Shaping a nanobody to a helix-turn-helix regulator

A surface that mixes hydrocarbon with charge poses a double problem: a binder must cover the nonpolar patches without stranding charged groups away from water or a partner. The target here, a helix-turn-helix transcriptional regulator from Alphaproteobacteria, presents such a surface, with isoleucine and valine lying among acidic and basic side chains. The binder is a nanobody. All structures and binding outcomes below come from computation, not from experiment.

Target sequence: MIDLVDEQTACRIIGGESNPIHRSTLWRGINSGRYPRPLKMNQSTNRWRRDELIAVIERAVAERDEQAA

Starting nanobody: QVQLVESGGGLVQPGGSLRLSCAASGSIFGEARKGWYRQAPGKQRELVAHISYLGTANYADSVKGRFTISRDNAKNTVYLQMNSLKPEDTAVYYCNEQAYGLDPDGNLLPERYDSWGQGTQVTVSS

Computed backbone of the complex, before any changes:
């Protein structure tokens, strides 16, 4: 079973525990390709795969780590 | 607030094995990078291994091929399987969590969570 999260949780995962990004920032990133697009569960319900959101963070961390090499 | 509790340390002969565990409690943010660090008497604390939420592991050169890090995301627990132990592995082993986030422009923020356990002693003596 895929672990899915709502928009509020997606914003928190991207920005960090105490500093979630605003939803407008999330959608700007989705539209530009920076963040994954949601799964549409029905007309008004969006869900994101937790692992896809975390992959964005982990790629950024890996890029920082490669700079040290 | 996150609390990290290590277990599994002890005294072992050279060539032996130990498995360390570290359970996290508190925060629901189980997405942190988890790691093991160690500190021998008179030395600086050093990285042993870390593993990302998605399973990417990295090891210090001194332990590659002998130690294996793993994690159980459902239990918020990280493990360190230590095989072929040597006297130079003697140290206090600390569990660590590091969580990251992005700013509004998509740039990586500095580490926001850096949580440490109390440590568990590993002694490898002939």
């Amino acid at each position: 079973m895929i672990d899915l999260v709502d928009e509020q949780t997606a914003c928190r995962i991207i920005g960090g525990e105490s500093n979630p990004i605003h939803r407008s920032t999330l959608w700007r990133g989705i539209n530009s390709g920076r963040y994954p697009r949601p799964l549409k569960m029905n007309q008004s319900t969006n869900r994101w795969r937790r692992d896809e959101l975390i992959a964005v963070i982990e790629r950024a961390v890996a890029e920082r780590d490669e700079q040290a090499a | 607030q996150v609390q990290l509790v290590e277990s599994g340390g002890g005294l072992v002969q050279p060539g032996g094995s130990l498995r360390l565990s570290c359970a996290a409690s508190g925060s629901i943010f189980g997405e942190a990078r988890k790691g093991w660090y160690r500190q021998a008497p008179g030395k600086q604390r050093e990285l042993v291994a870390h593993i990302s939420y998605l399973g990417t592991a990295n090891y210090a050169d001194s332990v590659k091929g002998r130690f294996t890090i793993s994690r159980d995301n459902a239990k918020n627990t990280v493990y360190l399987q230590m095989n072929s132990l040597k006297p130079e592995d003697t140290a206090v082993y600390y569990c660590n969590e590091q969580a990251y986030g992005l700013d509004p422009d998509g740039n990586l923020l500095p580490e926001r969570y850096d949580s440490w356990g109390q440590g568990t002693q590993v002694t490898v003596s002939s």

Numbering runs sequentially along each chain rather than by an antibody scheme. Substitutions always belong to the binder, and each trial modifies the best design so far.

Trial 1. Swapped into the starting design, F29N+L54I impairs predicted binding. In CDR2, L54 lies against the target's D51, I54, A55 and E58, and its backbone hydrogen-bonds to E58. Isoleucine, which branches nearer the backbone, only grazes D51 and E58. In CDR1, asparagine gives up most of the contact of F29 with target E17. Either loss could be responsible.

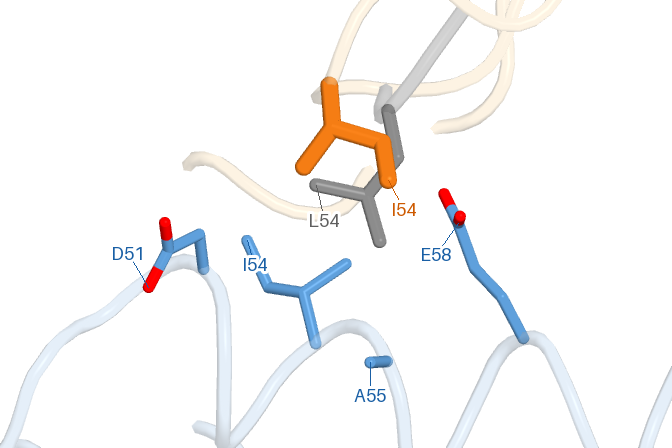
L54I beside target D51, I54, A55 and E58, with the old side chain gray, the new one orange and the target's residues blue. Only one of the repeated predictions is pictured each time, with dashes for its possible hydrogen bonds; a bond that most other predictions lack is treated as absent in the text.

Trial 2. Computed for F29A+L102F: much tighter binding. In CDR3, phenylalanine keeps the backbone hydrogen bond to target I14 and extends the packing from I14 and I57 to Y35, V56 and A60. A29 lets go of target E17, which binder I28 and E111 now engage. Either fuller packing or this rearrangement may help. Both substitutions are carried forward.

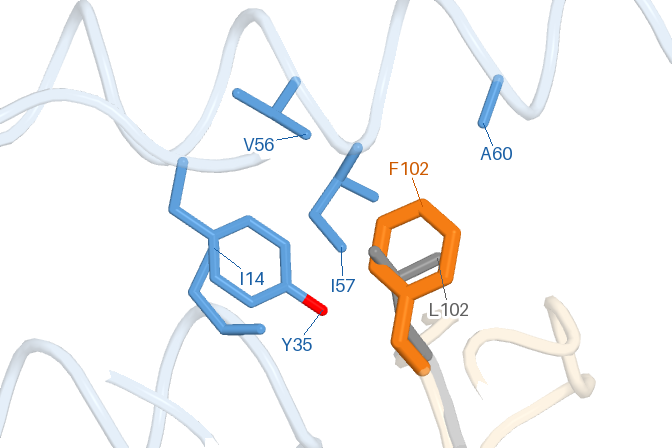
L102F among target I14, Y35, V56, I57 and A60.

Trial 3. The Y53Q+L108Y pair sharply reduces predicted affinity. Previously, Y53 in CDR2 covered target I54, and L108 in CDR3 covered target A60 and V61. Glutamine is more polar and tyrosine bulkier than the residues they replace, but the variant cannot be placed reliably, so the cause is uncertain.

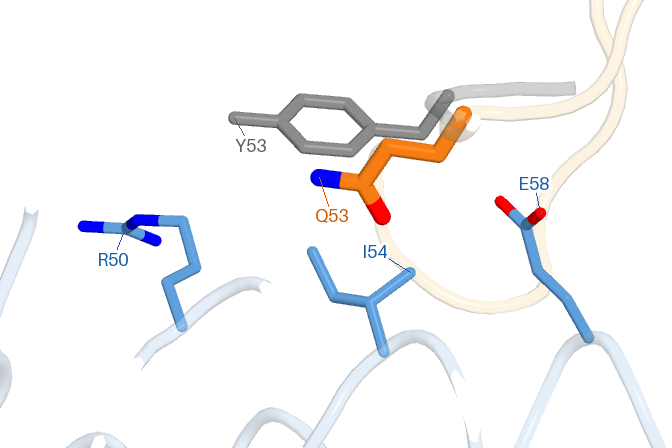
Y53Q laid onto the earlier design's pose, near target R50, I54 and E58.

Trial 4. L54F+P104F is expected to leave the nanobody a much weaker binder. No dependable binding geometry emerges. A rigid ring may not fit where L54 meets the target helix, while replacing P104, which only brushed target T25 and R28, may loosen CDR3.

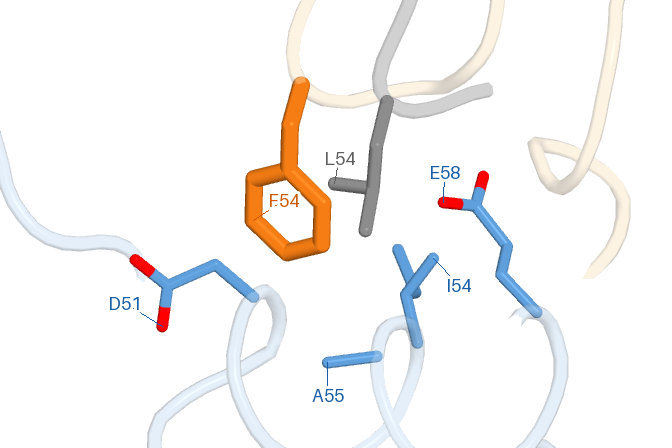
L54F beside target D51, I54, A55 and E58.

Trial 5. Computationally, the binder carrying Y100Q+E111K binds far less well than the best design so far. In CDR3, Y100 had packed against target V61 and R64 and hydrogen-bonded to R64, while E111 bonded to the backbone of target E17 and S18. Glutamine lacks the ring, and lysine cannot accept such bonds. The new arrangement is too uncertain to interpret.

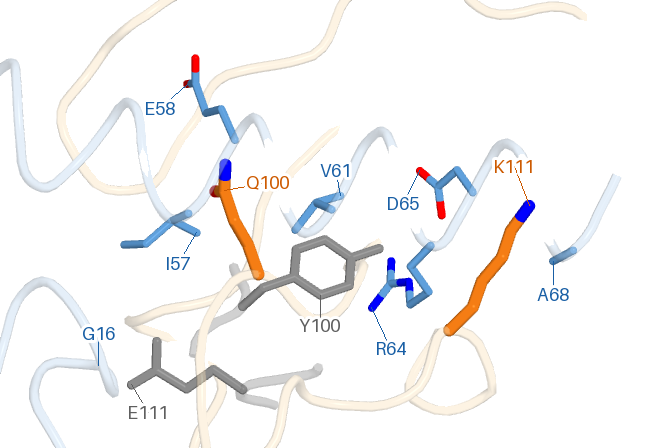
Y100Q+E111K with target G16, V61, R64 and neighboring residues.

Trial 6. Introducing S27D+L54N severely impairs modelled binding. Asparagine is close to leucine in size but polar, and it makes only glancing contact with target D51, A55 and E58. Binder E31 also loses its salt bridge to target R12. In CDR1, D27 remains at the fringe of target E17, where it could add repulsion.

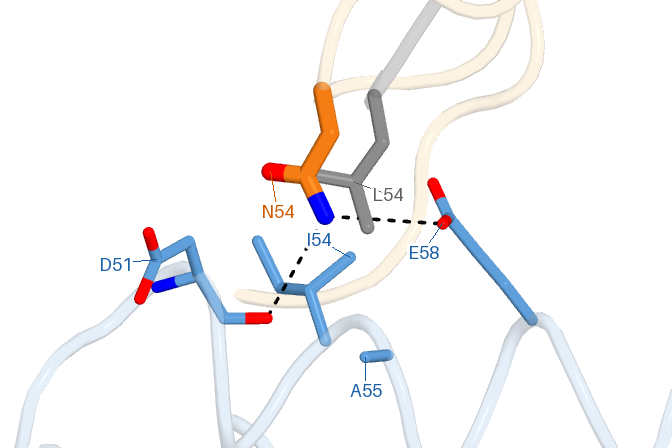
L54N beside target D51, I54, A55 and E58.

Trial 7. Computed for P110Q+E111Q: weaker binding. Q111 still rests on target G16, but exchanges the hydrogen bonds to the E17 and S18 backbone for one to G15. Position 110 makes no lasting contact either way, so any effect there probably comes through the shape of CDR3.

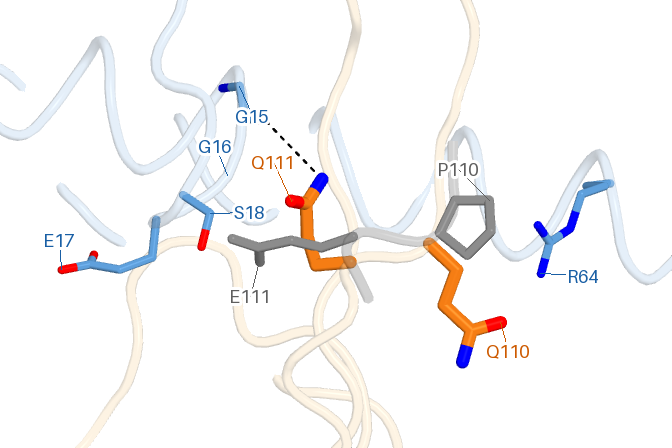
E111Q+P110Q near target G15, G16, E17, S18 and R64.

Trial 8. The S27G+L54A+R112S combination greatly reduces predicted affinity. Alanine seems too short to replace leucine, retaining just a trace of contact with target E58. Binder S52 loses its hydrogen bond to E58, although Y53 gains contact with target D51. Positions 27 and 112 surrender only marginal contacts.

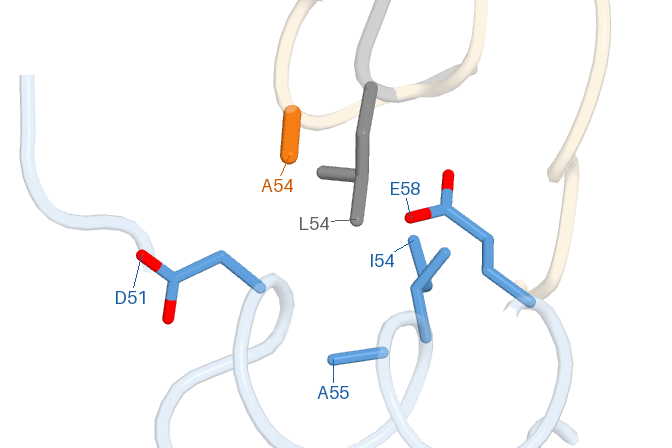
L54A beside target D51, I54, A55 and E58.

Trial 9. Y53N+F102M leaves a far weaker binder in the prediction. N53 preserves the contacts of tyrosine. M102 keeps its backbone bond to target I14, but its packing shrinks to I57. Binder E31 loses its salt bridges to target R12 and R50 and approaches the like-charged E58. The cost may thus extend beyond the substituted positions.

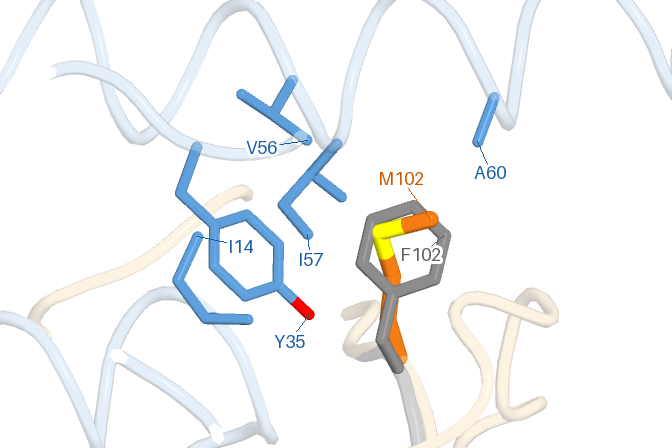
F102M among target I14, Y35, V56, I57 and A60.

Trial 10. Computationally, A29L+E31D+R112L binds better than the best design so far. L29 reaches target R12, I13 and E17, which alanine did not hold, and its backbone bonds to E17, as do binder S27 and the I28 backbone. The shorter D31 stays against target I54 but forfeits the salt bridges to R12 and R50, while L112 merely skims target G15 and G16. The new CDR1 contacts plausibly outweigh the lost ion pairs. All three substitutions are kept.

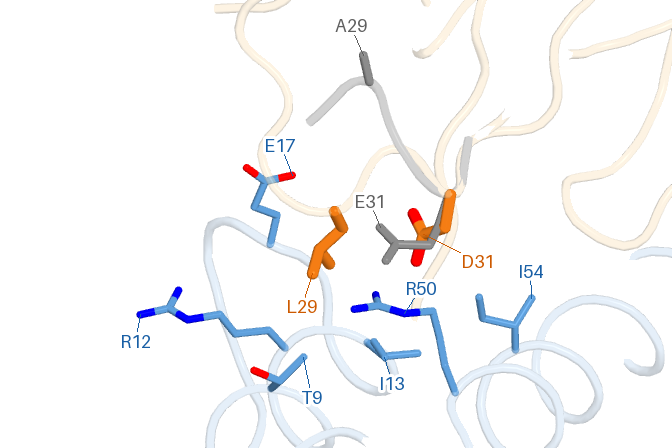
E31D+A29L near target T9, R12, I13, E17, R50 and I54.

Trial 11. Swapped in next, D31V+L112E strongly impairs predicted binding. Valine packs against target I54 as aspartate did, and position 112 only shifts its faint contact from target G15 and G16 to S18. These contacts do not explain so large a drop.

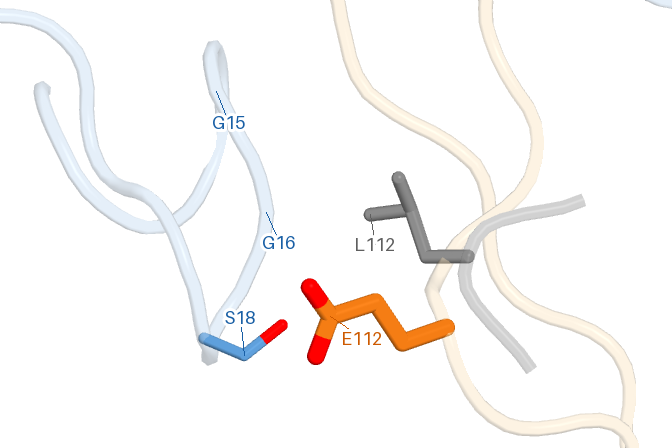
L112E near target G15, G16 and S18.

Trial 12. Computed for K34R+F102L: tighter binding. Leucine returns to position 102, packing on target I14 and I57 with the backbone bond intact, so the ring is dispensable in this setting. Binder R34, like the lysine before it, has no stable target contact. CDR1 trades its hydrogen bonds to target E17 for an L29 backbone bond to R50, while L29 gains target T9 and D31 gains I57. This resettling may account for the gain, and both substitutions are retained.

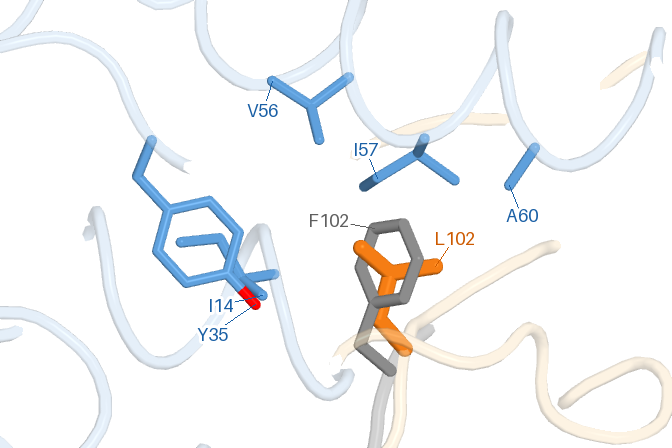
F102L among target I14, Y35, V56, I57 and A60.

Trial 13. The R33L+L54V pair greatly reduces expected affinity. Leucine in CDR1 removes the salt bridge from R33 to target D65, and the shorter V54 packs only against target D51. Binder L29 also slips off target T9 and I13, suggesting a wider disturbance.

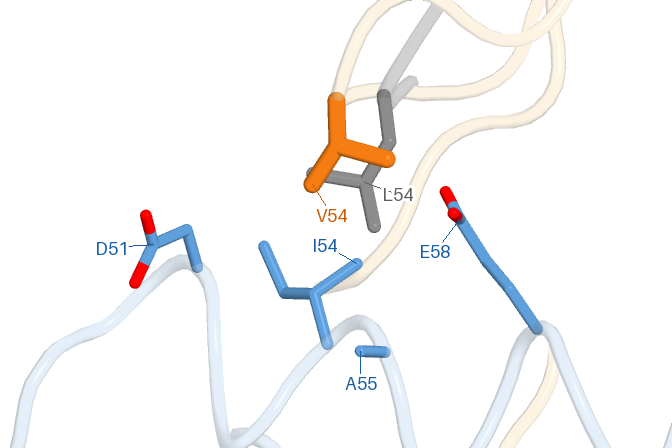
L54V beside target D51, I54, A55 and E58.

Trial 14. R33H+L108Y is predicted to leave a much weaker binder, with no trustworthy placement on the target. Histidine, short and mostly uncharged, is a poor substitute in the salt bridge to target D65. Tyrosine may crowd target A60, V61 and R64, where L108 sat, which would also fit trial 3.

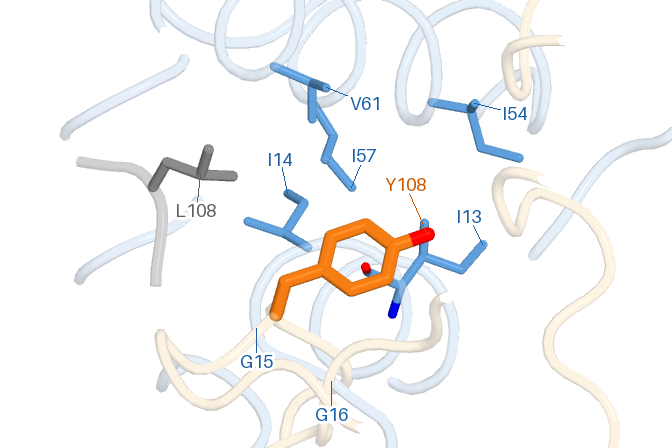
L108Y laid onto the earlier design's pose, with target I14, I57, V61 and neighboring residues.

Trial 15. Computationally, S52R+L54V binds far less well than the best design so far. In CDR2, arginine replaces the serine hydrogen bond to target E58 with a salt bridge, yet V54 loses steady contact altogether. Hydrogen bonds from binder Y100 to target R64 and from binder D105 to target R34 also disappear. The new ion pair apparently cannot compensate.

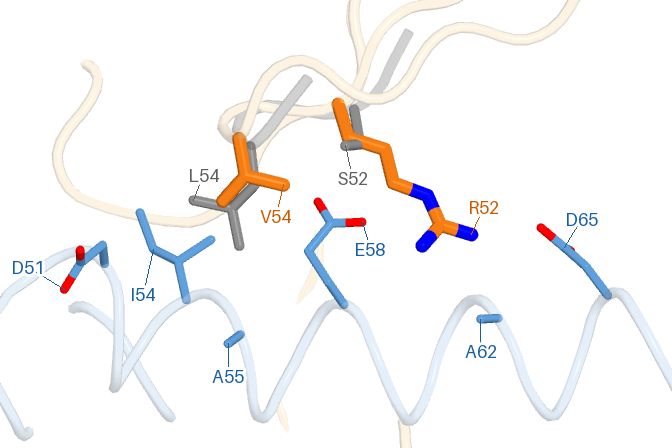
L54V+S52R near target D51, I54, A55, E58, A62 and D65.

Trial 16. Introducing G30A+D31S+L54Y severely impairs computed binding. Y54 packs on target D51 and A55 and bonds to the D51 backbone, but abandons target I54 and E58. A30 and S31 scarcely reach the target, and L29 loses target T9, R12 and I13. Both CDR1 and CDR2 seem less well seated.

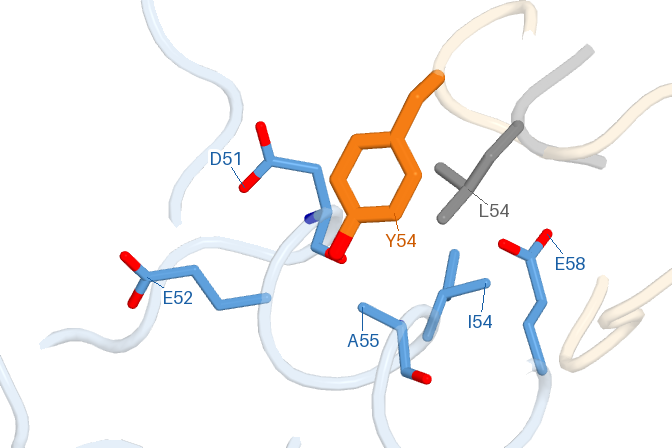
L54Y beside target D51, E52, I54, A55 and E58.

The best design overall comes from trial 12. It carries F29L+E31D+K34R+R112L, has a confidently modelled interface, and is predicted to bind far better than the start.

Final nanobody: QVQLVESGGGLVQPGGSLRLSCAASGSILGDARRGWYRQAPGKQRELVAHISYLGTANYADSVKGRFTISRDNAKNTVYLQMNSLKPEDTAVYYCNEQAYGLDPDGNLLPELYDSWGQGTQVTVSS

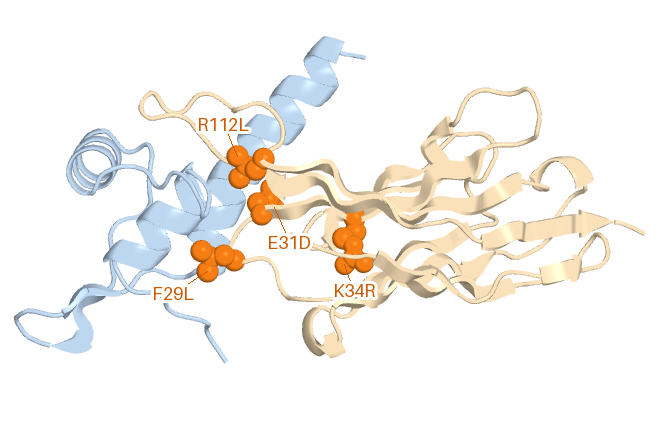
The whole final complex, with the target pale blue, the binder pale orange and side chains that differ from the start as orange spheres.

The predictions favor nonpolar side chains fitted along the target's helices and flanked by polar partners. Binder position 54 is the clearest case: leucine spans target D51, I54, A55 and E58, and every replacement fares worse, though always alongside other substitutions. The favored design also places L29 against target T9, R12 and I13, Y53 against target I54, and L108 against target A60, V61 and R64. Position 102 accepts leucine or phenylalanine against target I14 and I57, with its backbone bonded to I14. Around this core, small polar S52 bonds to target E58, basic R33 pairs with target D65, and aromatic Y100 and acidic E111 engage target R64.

The predictions argue against shortened, beta-branched, polar or aromatic residues at binder position 54, tyrosine at 108, and removing the charge at 33 or 111. They also caution against judging a design by its salt bridges, since trial 10 improves while losing them and trial 15 declines despite a new one.